Side-chain changes in a nanobody designed against the FtsN SPOR domain

A target lysine, surrounded by acidic side chains of the starting binder, was the most distinctive residue at this site on the SPOR domain of cell division protein FtsN from Caulobacter vibrioides. The binder was a 126-residue nanobody (VHH). All structures and binding outcomes described here were computed, and none came from an assay.

Target sequence: AVSTGPASVQIGALSSPALADKAWAEAVRLAPGLAAGKGKKVETVDKNGTTLYRTSVTGFATREAAKAFCEAIAASGKSCFVK

Starting nanobody: EVQLVESGGGLVQAGGSLRLFCAASGFTIDDDVIAWLRQAPGKRREWVADIYIASVAHYADSVKDRFTISRDNAKNTVSLQMNSLKPEDTAIYFCARVKEPPLDGEEYDDDDYDYWGQGTQVTVSS

In silico complex, binder last:
């Protein structure tokens, strides 16, 4: 089941849906215990004629839980923005 | 009320160093992304550096290896250490809180930030 909660983390804006899926999978693999049951959100964003796929891990119960996920993946150099 | 206040600007000789500070109130910076941007006379405002949660930092190519962004959570501040300054670094420097992370490969967009400081002047003489 997919966790539901108000907090999410943005992990990147990728140039294709396939790359967005890979980025999400990599992020959850880096912190699998914290990512268990978490969801994926991919949004299209158009800027200056370029379509990007803003990718997030969703379903964190609190901002503190989202922050803990970001801290865990930062050790691998992954940027992470808590929403 | 959310506020950001820059300080530390001034006049410095080329090759010199300055350290800028951005003091935050009304929110805790360790949860947010803070960026430094600059605007030189007659130019568009450009992104300089940002710092994400757990101190993951990124830099514009023009300042990489010369500038270092860091945060001090105890003082709720972000700083920008600027070394080996050049006359082209002359600008008003702003700190801002990121509302929408800038997309890879995109130019600066004011809508990516929700709060701005008033700016601090840095002037590098030759």
């Amino acid at each position: 089941a997919v966790s539901t909660g108000p907090a999410s983390v943005q992990i990147g804006a990728l140039s294709s849906p396939a790359l967005a899926d890979k980025a999400w999978a990599e992020a959850v693999r880096l912190a699998p215990g914290l990512a268990a049951g978490k969801g994926k959100k991919v949004e299209t964003v158009d800027k200056n004629g370029t379509t990007l796929y803003r990718t997030s891990v969703t379903g964190f119960a609190t901002r503190e839980a989202a922050k803990a996920f970001c801290e865990a993946i930062a050790a691998s150099g992954k940027s992470c923005f808590v929403k | 009320e959310v506020q950001l206040v820059e300080s530390g600007g001034g006049l410095v000789q080329a090759g010199g160093s300055l350290r800028l500070f951005c003091a935050a109130s009304g929110f805790t910076i360790d949860d947010d992304v803070i960026a430094w941007l600059r605007q030189a006379p007659g130019k568009r405002r450009e992104w300089v550096a940002d710092i994400y949660i757990a101190s993951v930092a990124h830099y514009a190519d023009s300042v990489k290896d010369r500038f270092t962004i860091s945060r001090d959570n105890a003082k709720n501040t972000v700083s920008l250490q600027m070394n080996s300054l050049k006359p082209e670094d002359t600008a008003i420097y702003f700190c801002a809180r990121v509302k929408e992370p800038p997309l890879d490969g995109e130019e600066y967009d004011d809508d990516d930030y929700d709060y701005w400081g008033q700016g601090t002047q840095v002037t590098v003489s030759s």

Residues were numbered sequentially along each chain, without an antibody numbering scheme. That lysine, target Lys47, formed salt bridges with Glu106, Asp109 and Asp112 of the binder's CDR3 loop. CDR1 paired with target Lys67 on a helix, and CDR2 lay against both that helix and the target loop carrying Ser79 and Cys80. Each variant was made from the best design so far, called the parent, and compared with it.

1. Val56Asn with Asp111Glu appeared inconsequential for predicted binding. In CDR2, Val56 had rested against target Ala74, whereas Asn56 hydrogen-bonded to the backbone of target Lys78. CDR3 position 111 made no lasting contact with either side chain. Binder Ile53 shifted from target Cys70 and Cys80 toward Glu71. Neither change was kept.

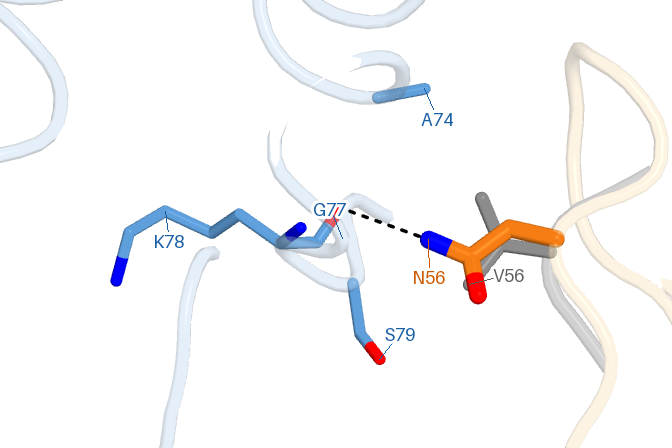
Val56Asn is shown with the old side chain in gray, the new one in orange, and target Ala74, Gly77, Lys78 and Ser79 in blue. Throughout, dashed lines are the polar contacts of just the one model drawn; the description keeps to bonds found in a majority of the models.

2. Judged against the parent, the modelled hold of the variant with Val56Asn alone was neither firmer nor looser. Nonpolar contact with target Ala74 again gave way to a hydrogen bond with the backbone of target Lys78, suggesting a roughly even trade. Val56 was retained.

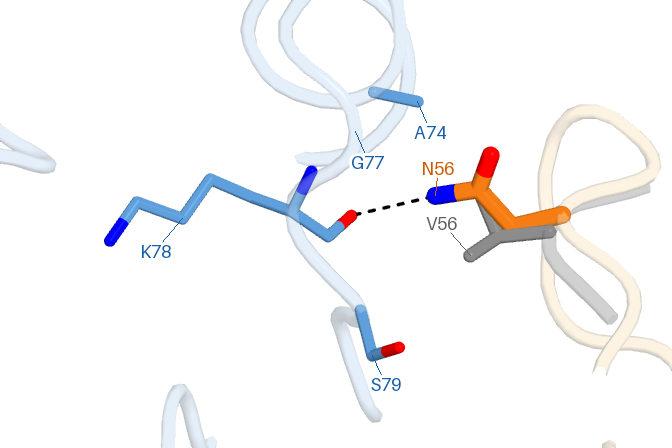
Val56Asn is shown beside target Ala74, Gly77, Lys78 and Ser79.

3. Here Val56Gln lowered predicted binding. Valine had touched target Ala74, but the variant could not be placed reliably on the target, so its contacts were unknown. Since asparagine was tolerated, the extra length of glutamine seemed a likelier cause than its polarity. The change was dropped.

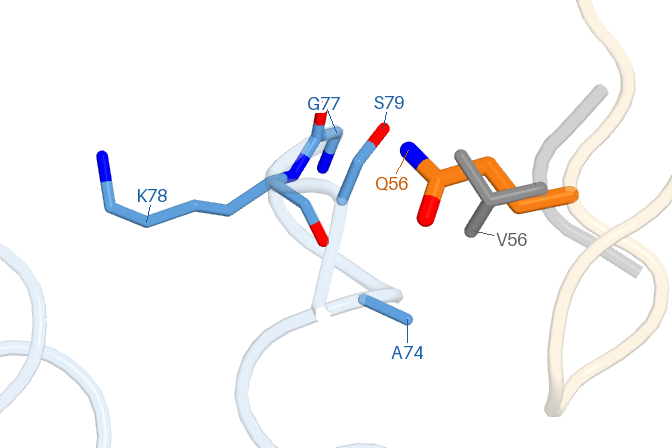
Val56Gln is shown beside target Ala74, Gly77, Lys78 and Ser79.

4. For Lys99Ala with Glu100Asp, predicted binding persisted unchanged relative to the parent. CDR3 position 99 only grazed target Phe81 before and after, and the shorter Asp100 preserved the salt bridge to target Arg54 while giving up the packing against it. Nearby, binder Pro101 gained a backbone hydrogen bond with target Gln10, but CDR2 lost some contact with the helix. The parent stood.

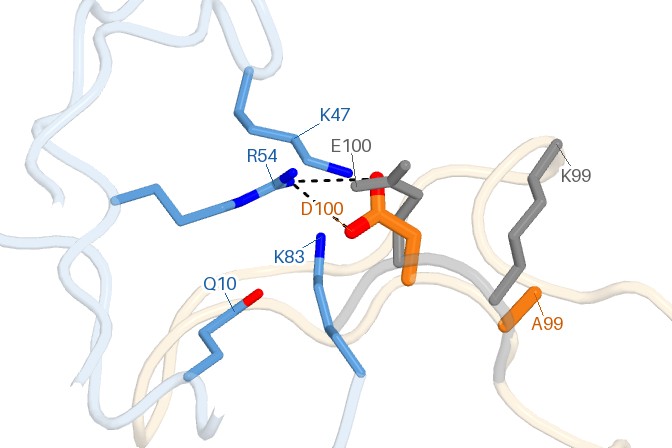
Glu100Asp and Lys99Ala are shown with target Gln10, Lys47, Arg54 and Lys83.

5. Leu103Phe appeared highly beneficial to predicted binding. In CDR3, leucine had contacted target Ala13, Val45, Lys47 and Leu52. Phenylalanine occupied a different spot, against target strand residues Gln10, Ile11 and Gly12 and loop residues Ser79, Cys80 and Phe81. Glycine leaves the backbone of a strand accessible, and a broad, flat ring plausibly covered this surface while bridging to the loop. This variant became the parent.

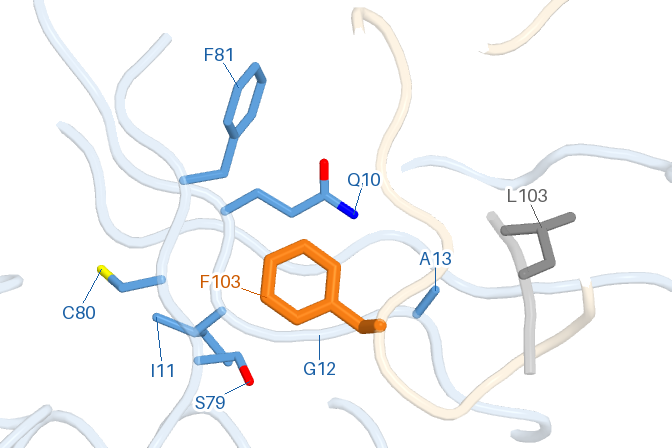
Leu103Phe is shown with the old binder laid onto the new pose, near target Gln10 to Ala13 and Ser79 to Phe81.

6. Against the new parent, the Asp31Tyr variant's computed hold was probably looser. In CDR1 of the parent, Asp31 formed salt bridges with target Arg63 and Lys67. Tyrosine lay against both and against target Val82, and hydrogen-bonded to target Glu64, but the salt bridges disappeared, as did that of neighboring binder Asp30. Charge pairing may have suited this basic patch better than added surface. Asp31 stayed.

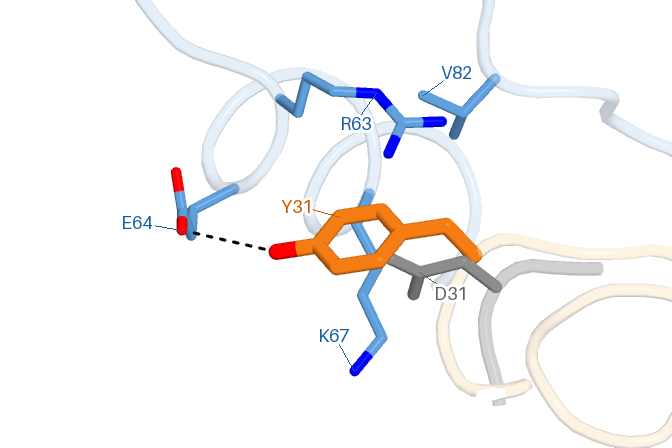
Asp31Tyr is shown with target Arg63, Glu64, Lys67 and Val82.

7. Here Asp104Asn with Glu107Leu kept predicted binding steady. CDR3 position 104 had no persistent partner in either form. Glu107 had only brushed target Lys47, and Leu107 settled against it. Elsewhere, binder Glu100 gained a salt bridge to target Lys83 while binder His58 lost its hydrogen bond to target Ser79, so gains and losses may have cancelled. The pair was not carried forward.

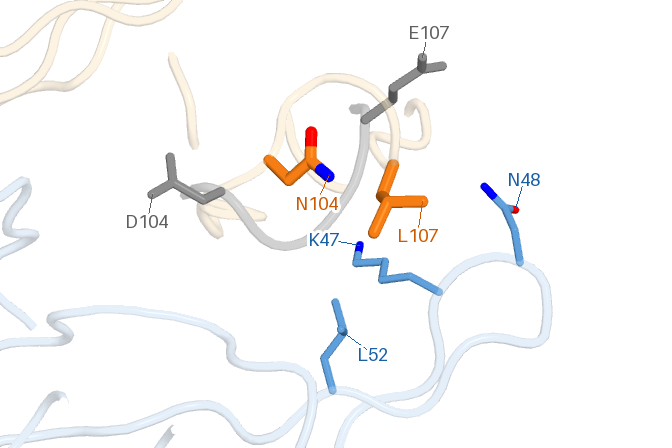
Glu107Leu and Asp104Asn are shown with target Lys47, Asn48 and Leu52.

8. For Tyr52Thr with Phe103Thr, predicted binding deteriorated sharply. Tyr52 in CDR2 had leaned on target Ser79, and Phe103 had spanned strand and loop. The variant gave no dependable binding geometry. Replacing both rings with small polar side chains presumably removed useful packing, although the share of each could not be separated. Both aromatics were retained.

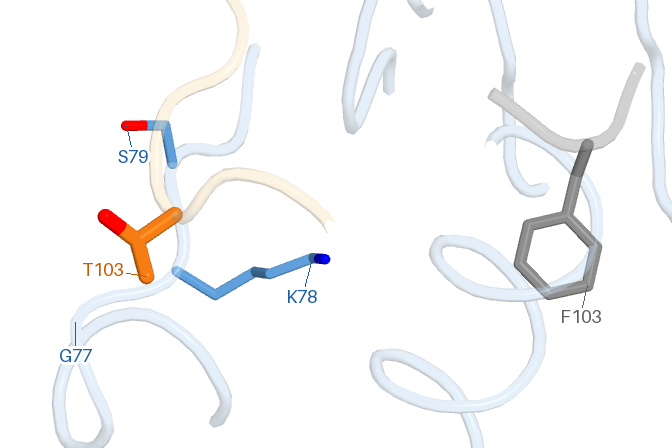
Phe103Thr is shown with the old binder laid onto the new pose, near target Gly77, Lys78 and Ser79.

9. Phe103Ala appeared detrimental to predicted binding. Alanine touched only target Leu52, abandoning the strand and loop surface that phenylalanine had covered, and binder His58 lost its hydrogen bond to target Ser79. This single change supported the inference that the ring itself mattered. The parent was kept.

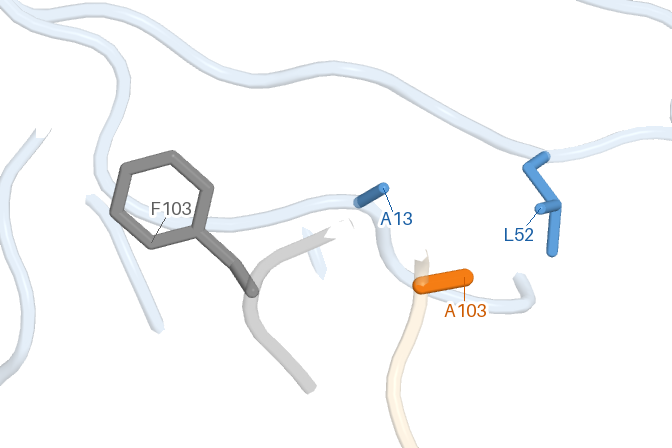
Phe103Ala is shown with the old binder laid onto the new pose, near target Ala13 and Leu52.

10. Judged against the parent, the variant with Glu100Tyr and Glu107Leu had a firmer predicted hold. Position 100 exchanged its salt bridge with target Arg54 for packing against the same residue, whose flat, charged end can pair well with an aromatic ring. Position 107 went from a marginal contact with target Lys47 to a nonpolar one with target Leu52. Glu107Leu had brought no net gain in variant 7, but it had a different companion change and contact there, so neither change could be credited alone. Both entered the parent.

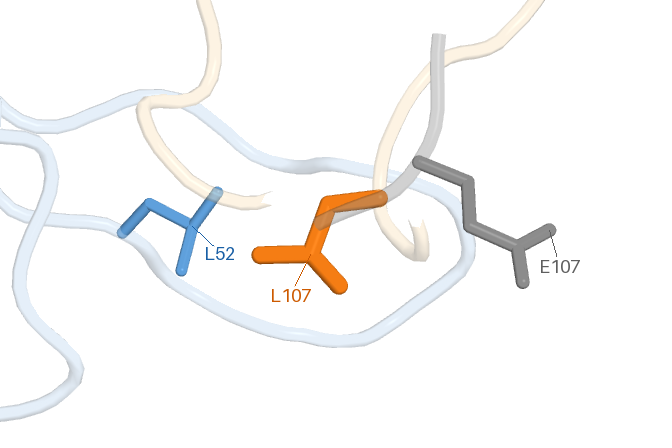
Glu107Leu is shown with target Leu52.

11. Here Tyr52Val with Val98Ile greatly lowered predicted binding. In the parent, Tyr52 contacted target Ser79, and Val98 in CDR3 scarcely reached target Phe81. The variant's placement was too uncertain to assign contacts. As in variant 8, a large loss accompanied removal of Tyr52, but a second change again obscured the cause. Neither was adopted.

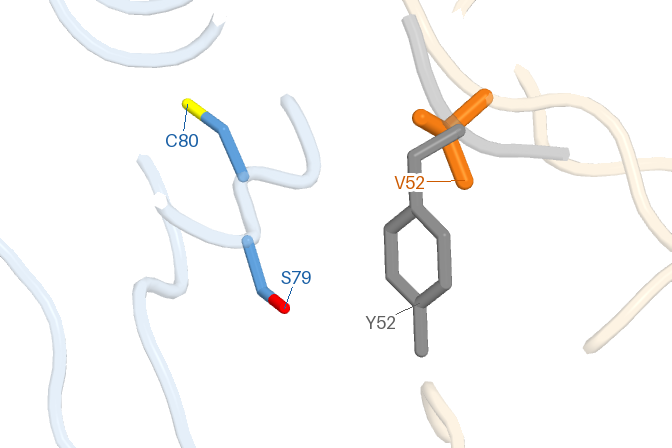
Tyr52Val is shown with target Ser79 and Cys80.

12. For Val56Asp with Phe103Asn, expected binding fell far below that of the parent. Val56 had by then lain against target Ala74, Lys78 and Ser79, and Phe103 against target Gln10 to Gly12, Ser79 and Cys80. No reliable complex emerged. Loss of the ring was a likely contributor, given variant 9, while the effect of a charge at position 56 remained unresolved. The parent stood.

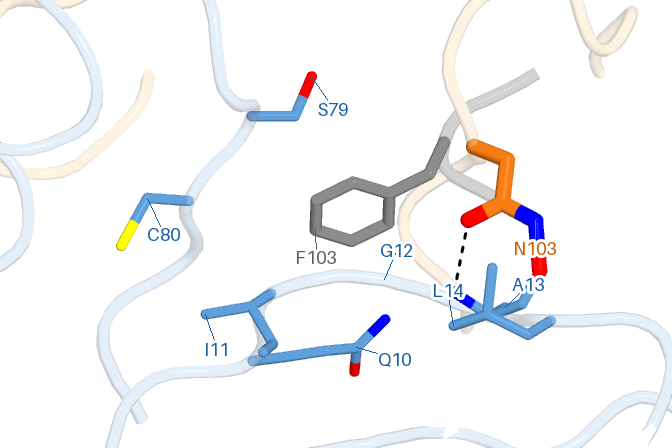
Phe103Asn is shown with target Gln10 to Leu14, Ser79 and Cys80.

13. Val98Leu appeared strongly detrimental to predicted binding. Both side chains merely skimmed target Phe81, so direct contacts did not explain the result. Binder Ile53 lost target Lys67 and Cys80, and binder Val56 lost target Lys78, while Phe103 extended to target Ala13 and Leu14. The larger residue may have altered how CDR3 seated the nanobody. Val98 was retained.

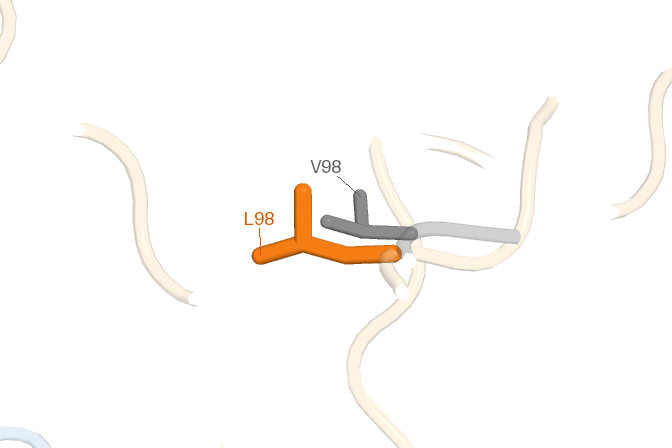
Val98Leu is shown with no target residue close enough to be drawn.

14. Compared with the parent, the Ala54Tyr variant's modelled hold was firmer. In CDR2, alanine had touched only target Glu71. Tyrosine kept that contact, reached target Cys70 and hydrogen-bonded to the backbone of target Lys67. This fuller coverage of the helix apparently outweighed the lost salt bridge between binder Asp30 and target Lys67. The change was kept.

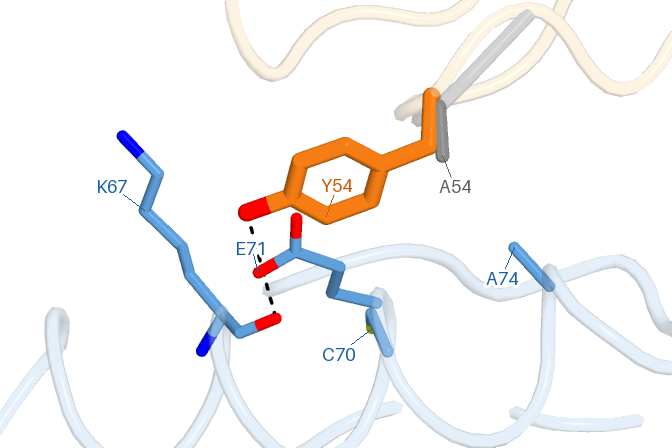
Ala54Tyr is shown with target Lys67, Cys70, Glu71 and Ala74.

Variant 14 was the best design overall. It carried Ala54Tyr, Glu100Tyr, Leu103Phe and Glu107Leu, had a confidently modelled interface, and was predicted to bind far better than the starting nanobody.

Final nanobody: EVQLVESGGGLVQAGGSLRLFCAASGFTIDDDVIAWLRQAPGKRREWVADIYIYSVAHYADSVKDRFTISRDNAKNTVSLQMNSLKPEDTAIYFCARVKYPPFDGELYDDDDYDYWGQGTQVTVSS

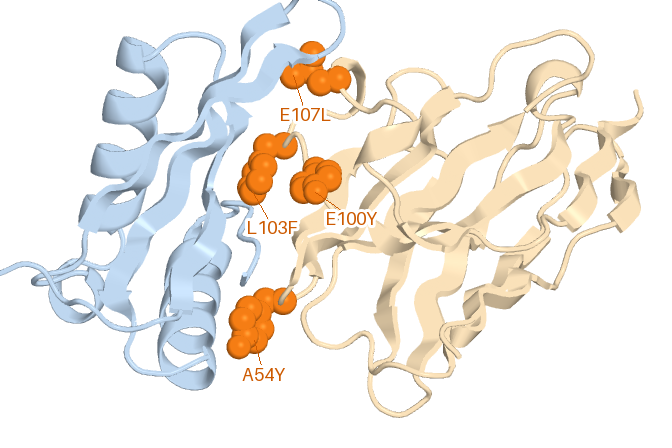
The whole final complex is shown with the target in pale blue, the binder in pale orange, and side chains that differ from the start as orange spheres.

Above all, the predictions favored phenylalanine at binder position 103, bridging the target strand at Gln10 to Gly12 and the loop at Ser79 and Cys80. Along the target helix, they favored tyrosine at binder position 54, which combined packing with a hydrogen bond, and probably an acid at position 31 facing target Arg63 and Lys67. Binder Tyr100 and Leu107 were favored as a pair, against target Arg54 and Leu52. Binder Tyr52, Ile53, Val56 and His58 completed the contact with the helix and loop, while binder Val33 and Pro101 met target Phe81 and binder Asp112 paired with target Lys47.

The predictions argued against small or polar residues at binder position 103, glutamine at 56, where the shorter valine and asparagine were comparable, and leucine at 98, despite its minimal contact with the target. Replacing binder Tyr52 with a small side chain also looked unfavorable, although it was tried only alongside other changes.